The target is a penicillin-binding C-terminal domain-containing protein from the Bacteroidota/Chlorobiota group, and the binder is a nanobody.

Target sequence: MAPGVAALTAPPDTLRSSATTGTPLIRALPAQLNNKPVSRYVLLEAPALSGVAGRSFAWIPEGTTPGTHDVRFRAQHPNAEPDTLVLRIELTS

Starting nanobody, the first running best: DVQLQESGGGLVQAGGSLRLSCAASGSISSFYSMGWWRQAPGKEREFVARIKSSGTTYLADSVKGRFTISIDSAENTLALQMNRLKPEDTAVYYCFALDRGFYWGQGTQVTVSS

Co-folded model of the target and the binder:
Amino acid sequence: MAPGVAALTAPPDTLRSSATTGTPLIRALPAQLNNKPVSRYVLLEAPALSGVAGRSFAWIPEGTTPGTHDVRFRAQHPNAEPDTLVLRIELTS
Amino acid sequence: DVQLQESGGGLVQAGGSLRLSCAASGSISSFYSMGWWRQAPGKEREFVARIKSSGTTYLADSVKGRFTISIDSAENTLALQMNRLKPEDTAVYYCFALDRGFYWGQGTQVTVSS
Repeated sequence: MAPGVAALTAPPDTLRSSATTGTPLIRALPAQLNNKPVSRYVLLEAPALSGVAGRSFAWIPEGTTPGTHDVRFRAQHPNAEPDTLVLRIELTS
Repeated sequence: DVQLQESGGGLVQAGGSLRLSCAASGSISSFYSMGWWRQAPGKEREFVARIKSSGTTYLADSVKGRFTISIDSAENTLALQMNRLKPEDTAVYYCFALDRGFYWGQGTQVTVSS
């Protein structure tokens, strides 16, 4: 893998959260991205026992290894191409 | 798609009780977990309580000893019994369900006056 590829794939729109094993994380997602309103979020990549509805993300981190977990969303806009959002979660035990 | 509808919210004096209910369009016994969270004005969403299909319950420290969560599979409802309510419990309460996805309803307002 080229040295810069991982850095180039790091998403520019990254939110951060902390979670503790066994305790549900519930997070509001932004109402706007790139100065455009978000009509809904669609889950692209996520750990088990997680989900999104509207602008809310929830995760029950049971049986998940502590560490960094990235959740990827497609943010849909009413009259524009979608954006990608990443929520980076630091999970501790 | 699963639809959830909360009911039972309202205005209550501090020290009082309320019972919230959540009706589900799908079979409630098929969910891995169901529960409640809340959002007070100007605050982040807060986990309140959940119950697994096994009957195991989890409550936030802020409500332990005061709130009880239960499932009635025959009535296909989830309930949250809220006792010794405090003004700090004022929020919109949302029911959620987890199976292969997460679902939640529109919320019900609980207002606790001092």

Every structure and binding effect described here is computed, not measured, and would need experiments to confirm it. Residues are numbered sequentially along each chain.

## S53A, D99S and F102R

In a hypothetical where the running best acquires S53A in CDR2 with D99S and F102R in CDR3, which direction would binding move?

Result: Downward, most likely, and by a large predicted margin, so the starting design remains the running best. Binder F102 packs on target S50, G51, A58 and I60, while S53 and D99 have no steady target contact. The modelled complex loses its confident placement. Charged arginine probably suits this largely apolar patch poorly, though the three substitutions are not separated.

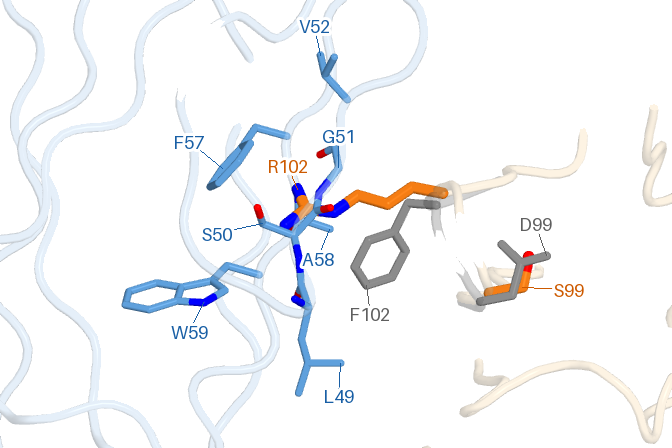
Close-up of F102R and D99S laid onto the earlier design's pose, with the old side chains gray, the new ones orange and target residues, including S50, G51 and A58, blue. The close-ups each come from a single predicted structure, whose polar contacts are dashed; the description keeps to bonds found in a majority of the models.

## R50N and K52H

Could R50N and K52H, both in CDR2, give the binder a tighter hold on the target?

Result: No, a much looser hold is predicted, and the starting design stays in place. Binder R50 packs on target I60 and forms a salt bridge with E62; K52 forms another with E62. With asparagine and histidine, no reliable pose emerges. A likely reason is the loss of firm positive charge opposite acidic E62, with little apolar surface offered in exchange.

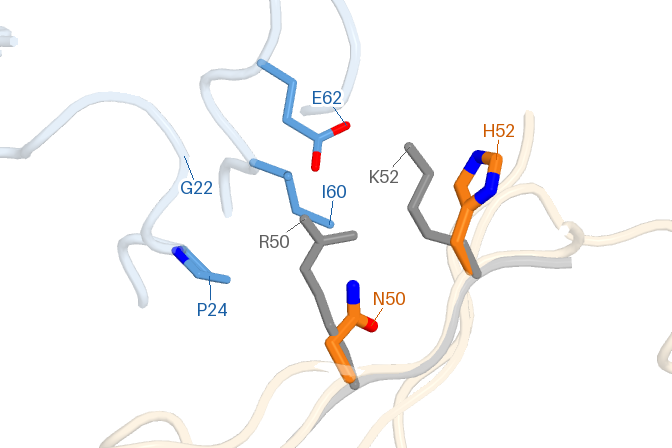
Close-up of R50N and K52H laid onto the earlier design's pose, with target P24, I60 and E62 among the residues drawn.

## Y32V and F102S

Could you give me your best estimate of whether Y32V in CDR1 and F102S in CDR3 strengthen, weaken or preserve binding to the target?

Result: They weaken it greatly, by this estimate, and the running best is unchanged. Y32 packs on target L49 and hydrogen-bonds to E62; F102 covers S50, G51, A58 and I60. The variant's interface cannot be modelled with confidence. Valine cannot make a side-chain hydrogen bond, and serine is far smaller than phenylalanine, so either loss may contribute.

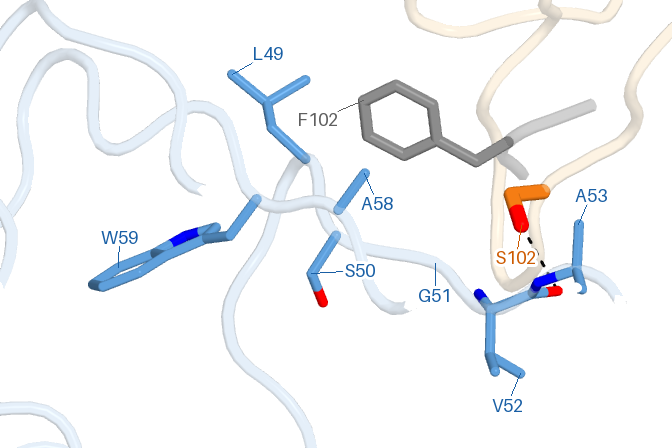
Close-up of F102S, with target S50, G51 and A58 among the residues drawn.

## S33K and L98S

Would S33K in CDR1 and L98S in CDR3 make the binder better?

Result: Probably not; it looks far worse in the prediction, and the starting design is kept. S33 makes only marginal contact with target I60, whereas L98 packs on both L49 and I60. The new pose is too uncertain to read. Exchanging leucine for small, polar serine probably gives up useful apolar contact, but the added lysine could also be at fault.

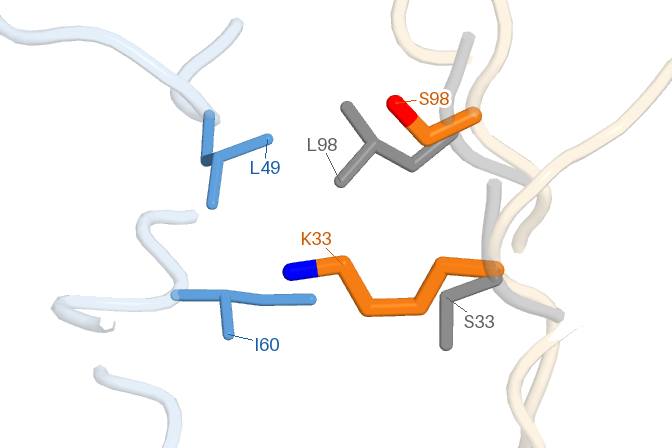
Close-up of L98S and S33K laid onto the earlier design's pose, with target L49 and I60 drawn.

## S33G, R50Y and L98Y

Up, down, or flat: binding after S33G in CDR1, R50Y in CDR2 and L98Y in CDR3?

Result: Up, by a plain predicted margin, and all three substitutions are carried forward. R50 gives up its salt bridge with target E62, but Y50 packs on P24 as well as I60. Y98 keeps the contacts L98 made with L49 and I60, while G33 has no steady contact. Elsewhere, Y32 gains packing on I60, Y58 on G22 and F96 on P24. The added aromatic surface may outweigh the lost charge pair, though no single substitution can claim the gain.

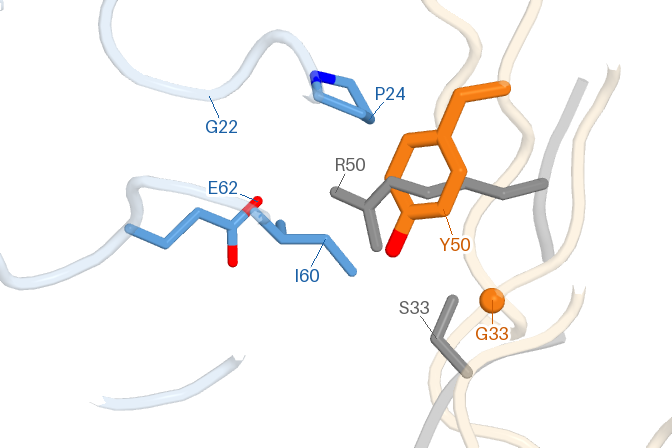
Close-up of R50Y and S33G, with target G22, P24, I60 and E62 drawn.

## G33A and K52L

Explain what G33A in CDR1 and K52L in CDR2 do to the binding of the binder.

Result: They enhance it by a large predicted margin, and both join the running best. K52 held target E62 through packing and a salt bridge; L52 packs on E62 and I60 instead. A33 adds only a slight touch on I60. The pose shifts: F47 gains I26 and A58, and W37 trades I26 for A53, while Y32 loses its contacts with I60 and E62. More apolar contact around I60 plausibly helps, but the credit belongs to the pair.

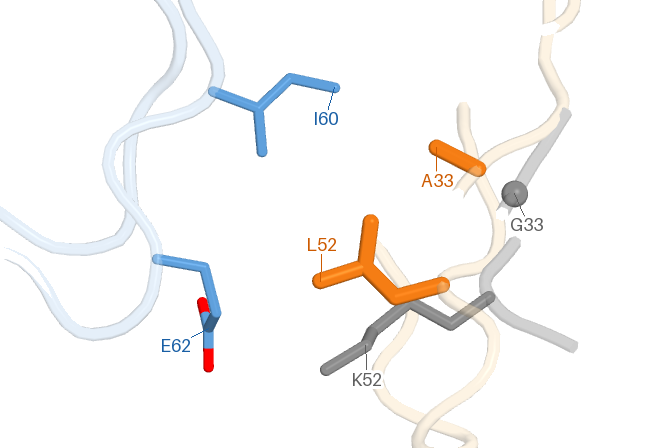
Close-up of K52L and G33A, with the old binder laid onto the new pose and target I60 and E62 drawn.

## Y58I, Y98S and F102S

In a hypothetical where the running best acquires Y58I in CDR2 with Y98S and F102S in CDR3, which direction would binding move?

Result: Downward, most likely, and far down in the prediction; the running best holds. Y58 packs on target P24. Y98 now packs on L49 and S50, and its side chain hydrogen-bonds to their backbone. F102 still covers S50, G51, A58 and I60. The model finds no dependable arrangement for the variant. Three aromatic rings vanish together, which probably removes much of the packing surface.

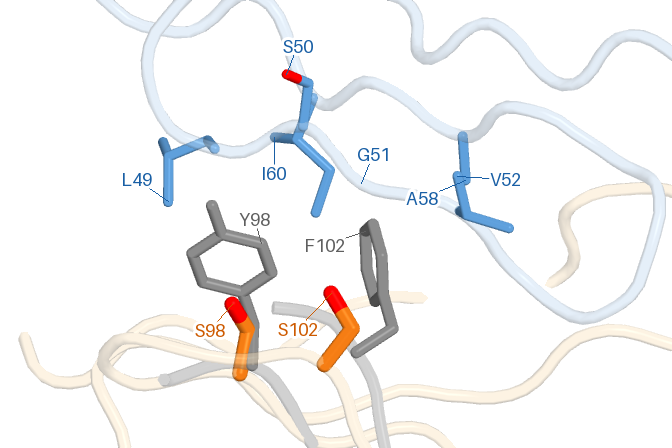
Close-up of F102S and Y98S laid onto the earlier design's pose, with target L49, S50, A58 and I60 among the residues drawn.

## A33M, T56N and Y98Q

Could A33M in CDR1, T56N in CDR2 and Y98Q in CDR3 give the binder a tighter hold on the target?

Result: No, a far looser hold is predicted, and nothing is carried forward. A33 and T56 make only slight contact, with target I60 and E62 respectively, while Y98 both packs on and hydrogen-bonds to L49 and S50. The variant's placement is unreliable. Glutamine is polar but has no aromatic ring, so it may not replace tyrosine's packing. The other two changes remain possible causes.

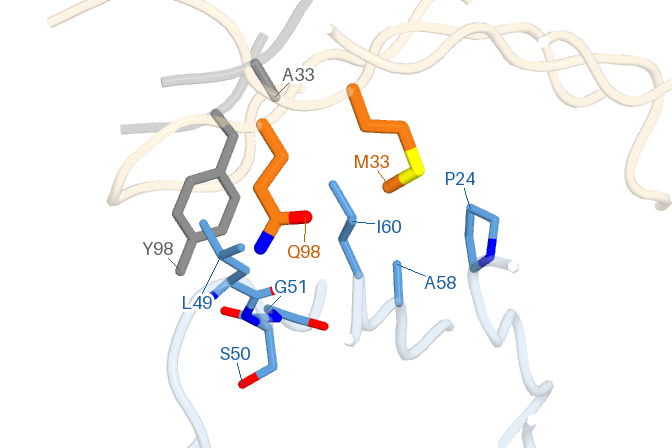
Close-up of Y98Q and A33M, with target L49, S50 and I60 among the residues drawn.

## Y50F, L52V and Y98R

Could you give me your best estimate of whether Y50F and L52V in CDR2, with Y98R in CDR3, strengthen, weaken or preserve binding to the target?

Result: They weaken it greatly, by this estimate, leaving the running best as it was. Y50 packs on target P24 and I60, L52 on I60 and E62, and Y98 on L49 and S50 with hydrogen bonds to their backbone. No trustworthy interface is modelled afterwards. Y50F and L52V are modest changes; Y98R replaces a neutral aromatic ring with a charged chain, perhaps the costliest of the three.

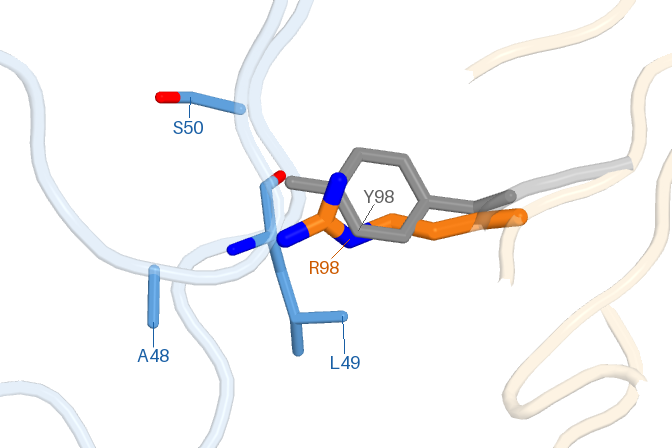
Close-up of Y98R laid onto the earlier design's pose, with target A48, L49 and S50 drawn.

## F96V and Y98F

Would F96V and Y98F, both in CDR3, make the binder better?

Result: Probably not; it looks far worse in the prediction, and the running best stays. F96 only grazes target I60, while Y98 packs on L49 and S50 and hydrogen-bonds to their backbone. The variant has no confident interface to compare. Phenylalanine keeps the ring but lacks the hydroxyl, so its side chain cannot make those hydrogen bonds. That may matter, though F96V is not ruled out.

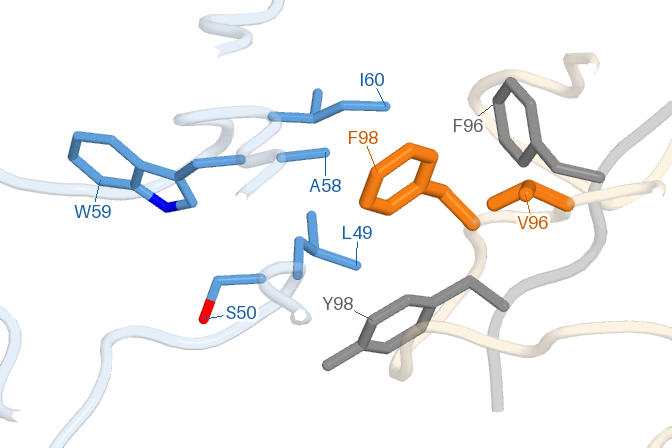
Close-up of Y98F and F96V, with target L49, S50 and I60 among the residues drawn.

## F96G and Y98F

Up, down, or flat: binding after F96G and Y98F, both in CDR3?

Result: Down, by a large predicted margin, so neither substitution is kept. Here the contacts can be read. F98 still packs on target L49 and S50 and adds I60, but the hydrogen bonds to backbone are gone. G96 has no steady contact. The pose shifts: R45 and F47 lose I26, and W37 trades A53 for I26, while Y58 gains a hydrogen bond to E62. Packing at position 98 is apparently not enough here; the missing hydroxyl may contribute.

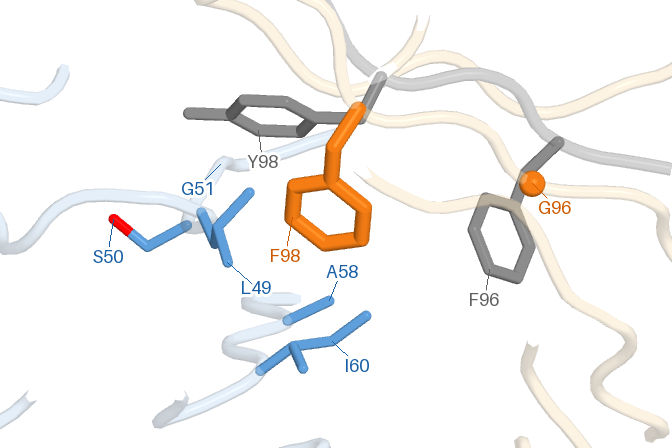
Close-up of Y98F and F96G, with target L49, S50 and I60 among the residues drawn.

## Y58I and F102Y

Explain what Y58I in CDR2 and F102Y in CDR3 do to the binding of the binder.

Result: They impair it severely, according to the prediction, and the running best is retained. Y58 packs on target P24, and F102 packs on S50, G51, A58 and I60. The new complex has no settled pose. F102Y keeps the ring but adds a polar hydroxyl, which may fit this mostly apolar contact less well; Y58I removes a ring, so the cause stays shared.

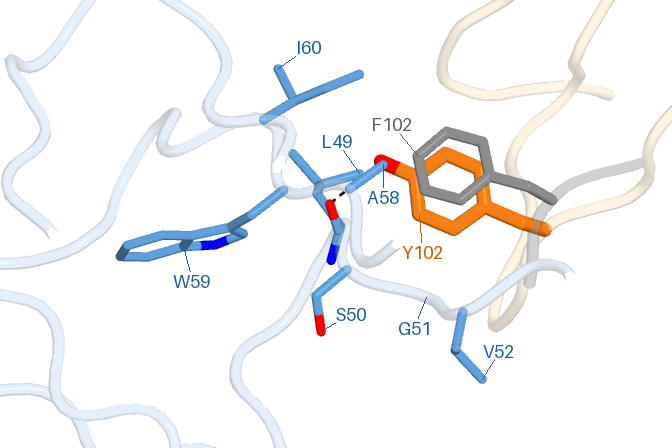
Close-up of F102Y, with target S50, G51, A58 and I60 among the residues drawn.

## Y58L and F96S

In a hypothetical where the running best acquires Y58L in CDR2 and F96S in CDR3, which direction would binding move?

Result: Downward, most likely, with a large predicted loss, and the running best does not change. Y58 packs on target P24, while F96 has only a faint contact with I60. The variant's pose is not resolved with confidence. Leucine is apolar but not aromatic, so ring packing against proline may be what is missing. The loss of F96 could matter too.

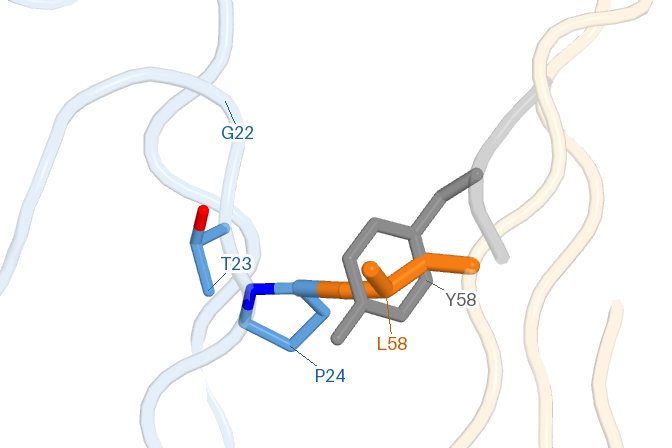
Close-up of Y58L, with target G22, T23 and P24 drawn.

## F31I, Y50R and Y98L

Could F31I in CDR1, Y50R in CDR2 and Y98L in CDR3 give the binder a tighter hold on the target?

Result: No, a far looser hold is predicted, and the three are set aside. F31 has no steady target contact. Y50 packs on target P24 and I60, and Y98 packs on and hydrogen-bonds to L49 and S50. R50 and L98 were both present in the starting design, yet restoring them here leaves no confident pose. Losing two contacting aromatic side chains is a plausible reason.

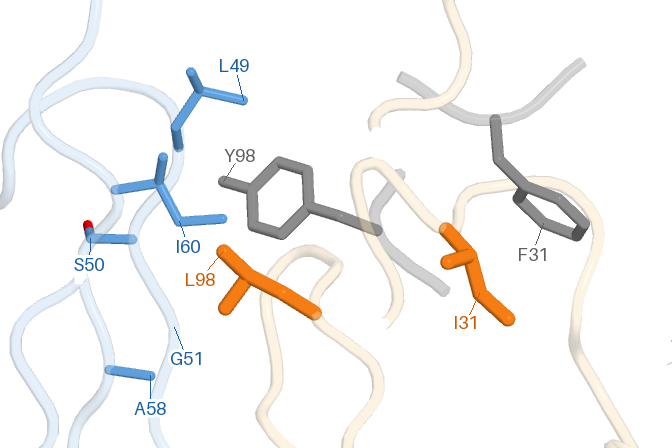
Close-up of Y98L and F31I, with target L49, S50 and I60 among the residues drawn.

## Y98L and F102T

Could you give me your best estimate of whether Y98L and F102T, both in CDR3, strengthen, weaken or preserve binding to the target?

Result: They weaken it greatly, by this estimate, and the running best carries on. Y98 packs on target L49 and S50 and hydrogen-bonds to their backbone; F102 packs on S50, G51, A58 and I60. The variant cannot be placed with confidence. Leucine has no hydrogen-bonding side chain, and threonine is much smaller than phenylalanine, so both losses may count.

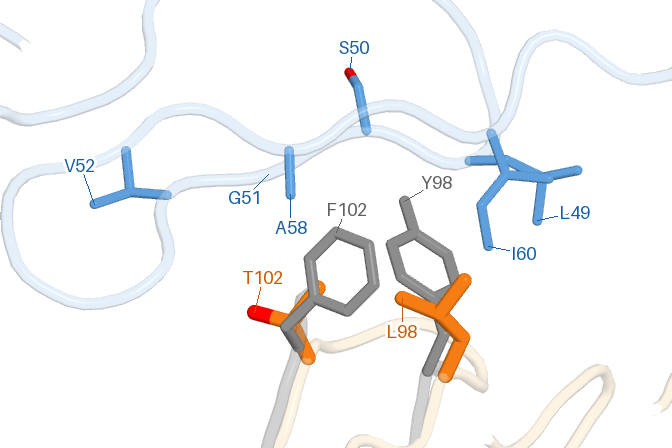
Close-up of F102T and Y98L laid onto the earlier design's pose, with target L49, S50, A58 and I60 among the residues drawn.

## L52A and Y58W

Would L52A and Y58W, both in CDR2, make the binder better?

Result: Probably not; it looks far worse in the prediction, and the running best stands. W58 keeps target P24 and adds T23, but A52 loses I60 and retains only a weak touch on E62. Y98 also loses its hydrogen bond to the backbone of S50. Alanine's small side chain probably offers too little apolar surface, and the extra tryptophan contact does not make up the difference.

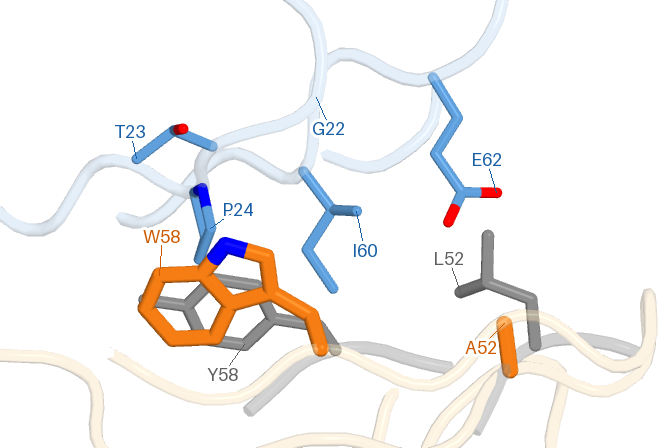
Close-up of Y58W and L52A, with target T23, P24, I60 and E62 among the residues drawn.

## Y58N and F102V

Up, down, or flat: binding after Y58N in CDR2 and F102V in CDR3?

Result: Down, again by a large predicted margin, with no change to the running best. Y58 packs on target P24, and F102 on S50, G51, A58 and I60. No firm pose is available for the variant. Valine is apolar but smaller than phenylalanine and has no ring, while asparagine is polar; either could weaken the packing.

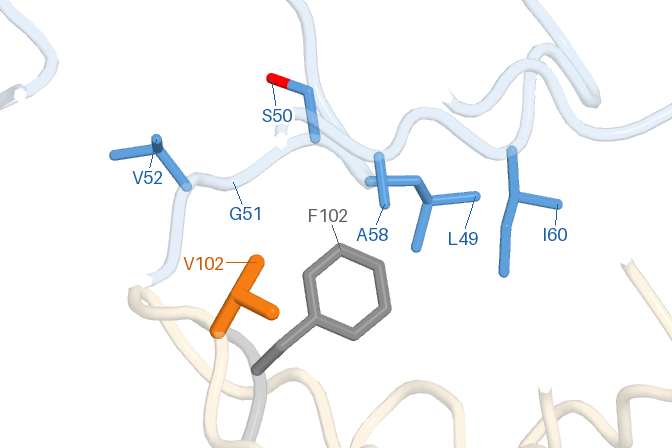
Close-up of F102V, with target S50, G51, A58 and I60 among the residues drawn.

## A33Y, L52K and F102W

Explain what A33Y in CDR1, L52K in CDR2 and F102W in CDR3 do to the binding of the binder.

Result: They impair it severely, according to the prediction, and the running best is kept. Yet several contacts look favorable: Y33 packs on target I60 and E62 and hydrogen-bonds to E62, K52 forms a salt bridge with E62, and W102 packs on G51, A58, W59 and I60. The pose shifts, however, and F47 loses I26 and A58. The bulkier side chains may disturb the framework packing, but the contacts alone do not settle the cause.

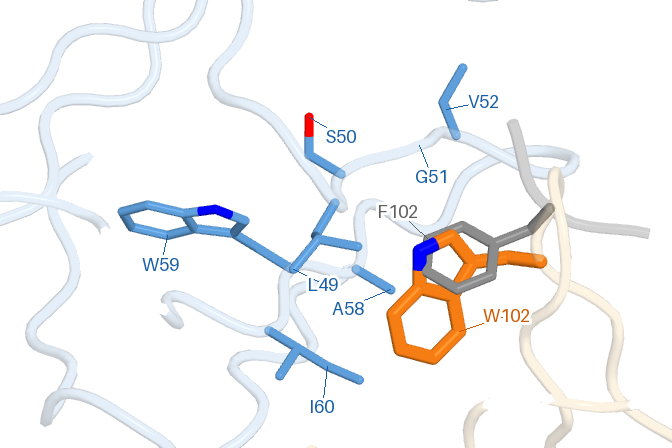
Close-up of F102W, with target G51, A58, W59 and I60 among the residues drawn.

## The overall best

The best design overall is the starting nanobody with S33A, R50Y, K52L and L98Y. Its predicted binding is far stronger than the start's, and its modelled interface is confident.

Final sequence: DVQLQESGGGLVQAGGSLRLSCAASGSISSFYAMGWWRQAPGKEREFVAYILSSGTTYLADSVKGRFTISIDSAENTLALQMNRLKPEDTAVYYCFAYDRGFYWGQGTQVTVSS

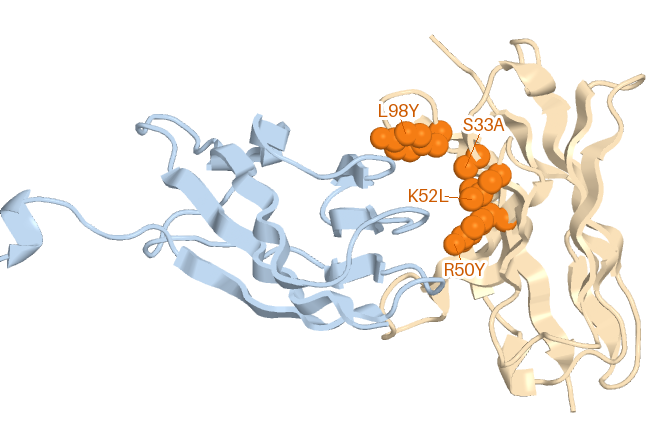
The whole final complex, with the target pale blue, the binder pale orange and the side chains that differ from the start shown as orange spheres.

## What does this target want from a binder?

The predictions favor a broad apolar and aromatic surface. Framework F47 packs on target P24, L25, I26, A58 and I60, with W37, E44, R45 and W104 contributing nearby. These framework positions were never varied, so their importance is inferred from contacts alone.

In CDR2, tyrosine at 50 and leucine at 52 accompany the gains, covering P24, I60 and E62. A charge pair with E62 is possible, but the better designs exchange it for packing. Tyrosine at 58 meets P24, and every design that replaces it fares worse.

In CDR3, position 98 appears to want both a ring and a hydrogen-bonding group: tyrosine packs on L49 and S50 and bonds to their backbone. Phenylalanine at 102 covers S50, G51, A58 and I60; smaller, polar, charged and even other aromatic replacements all accompany losses. Keeping F96 is also prudent, despite its slight contact.

At position 33, small glycine and alanine appear in the improved designs, while lysine, methionine and tyrosine appear in weaker ones. The predictions therefore favor avoiding bulk there, shrinking L52 or stripping rings from CDR2 and CDR3. Because every design combines substitutions, these are leads for single-substitution tests, not isolated effects.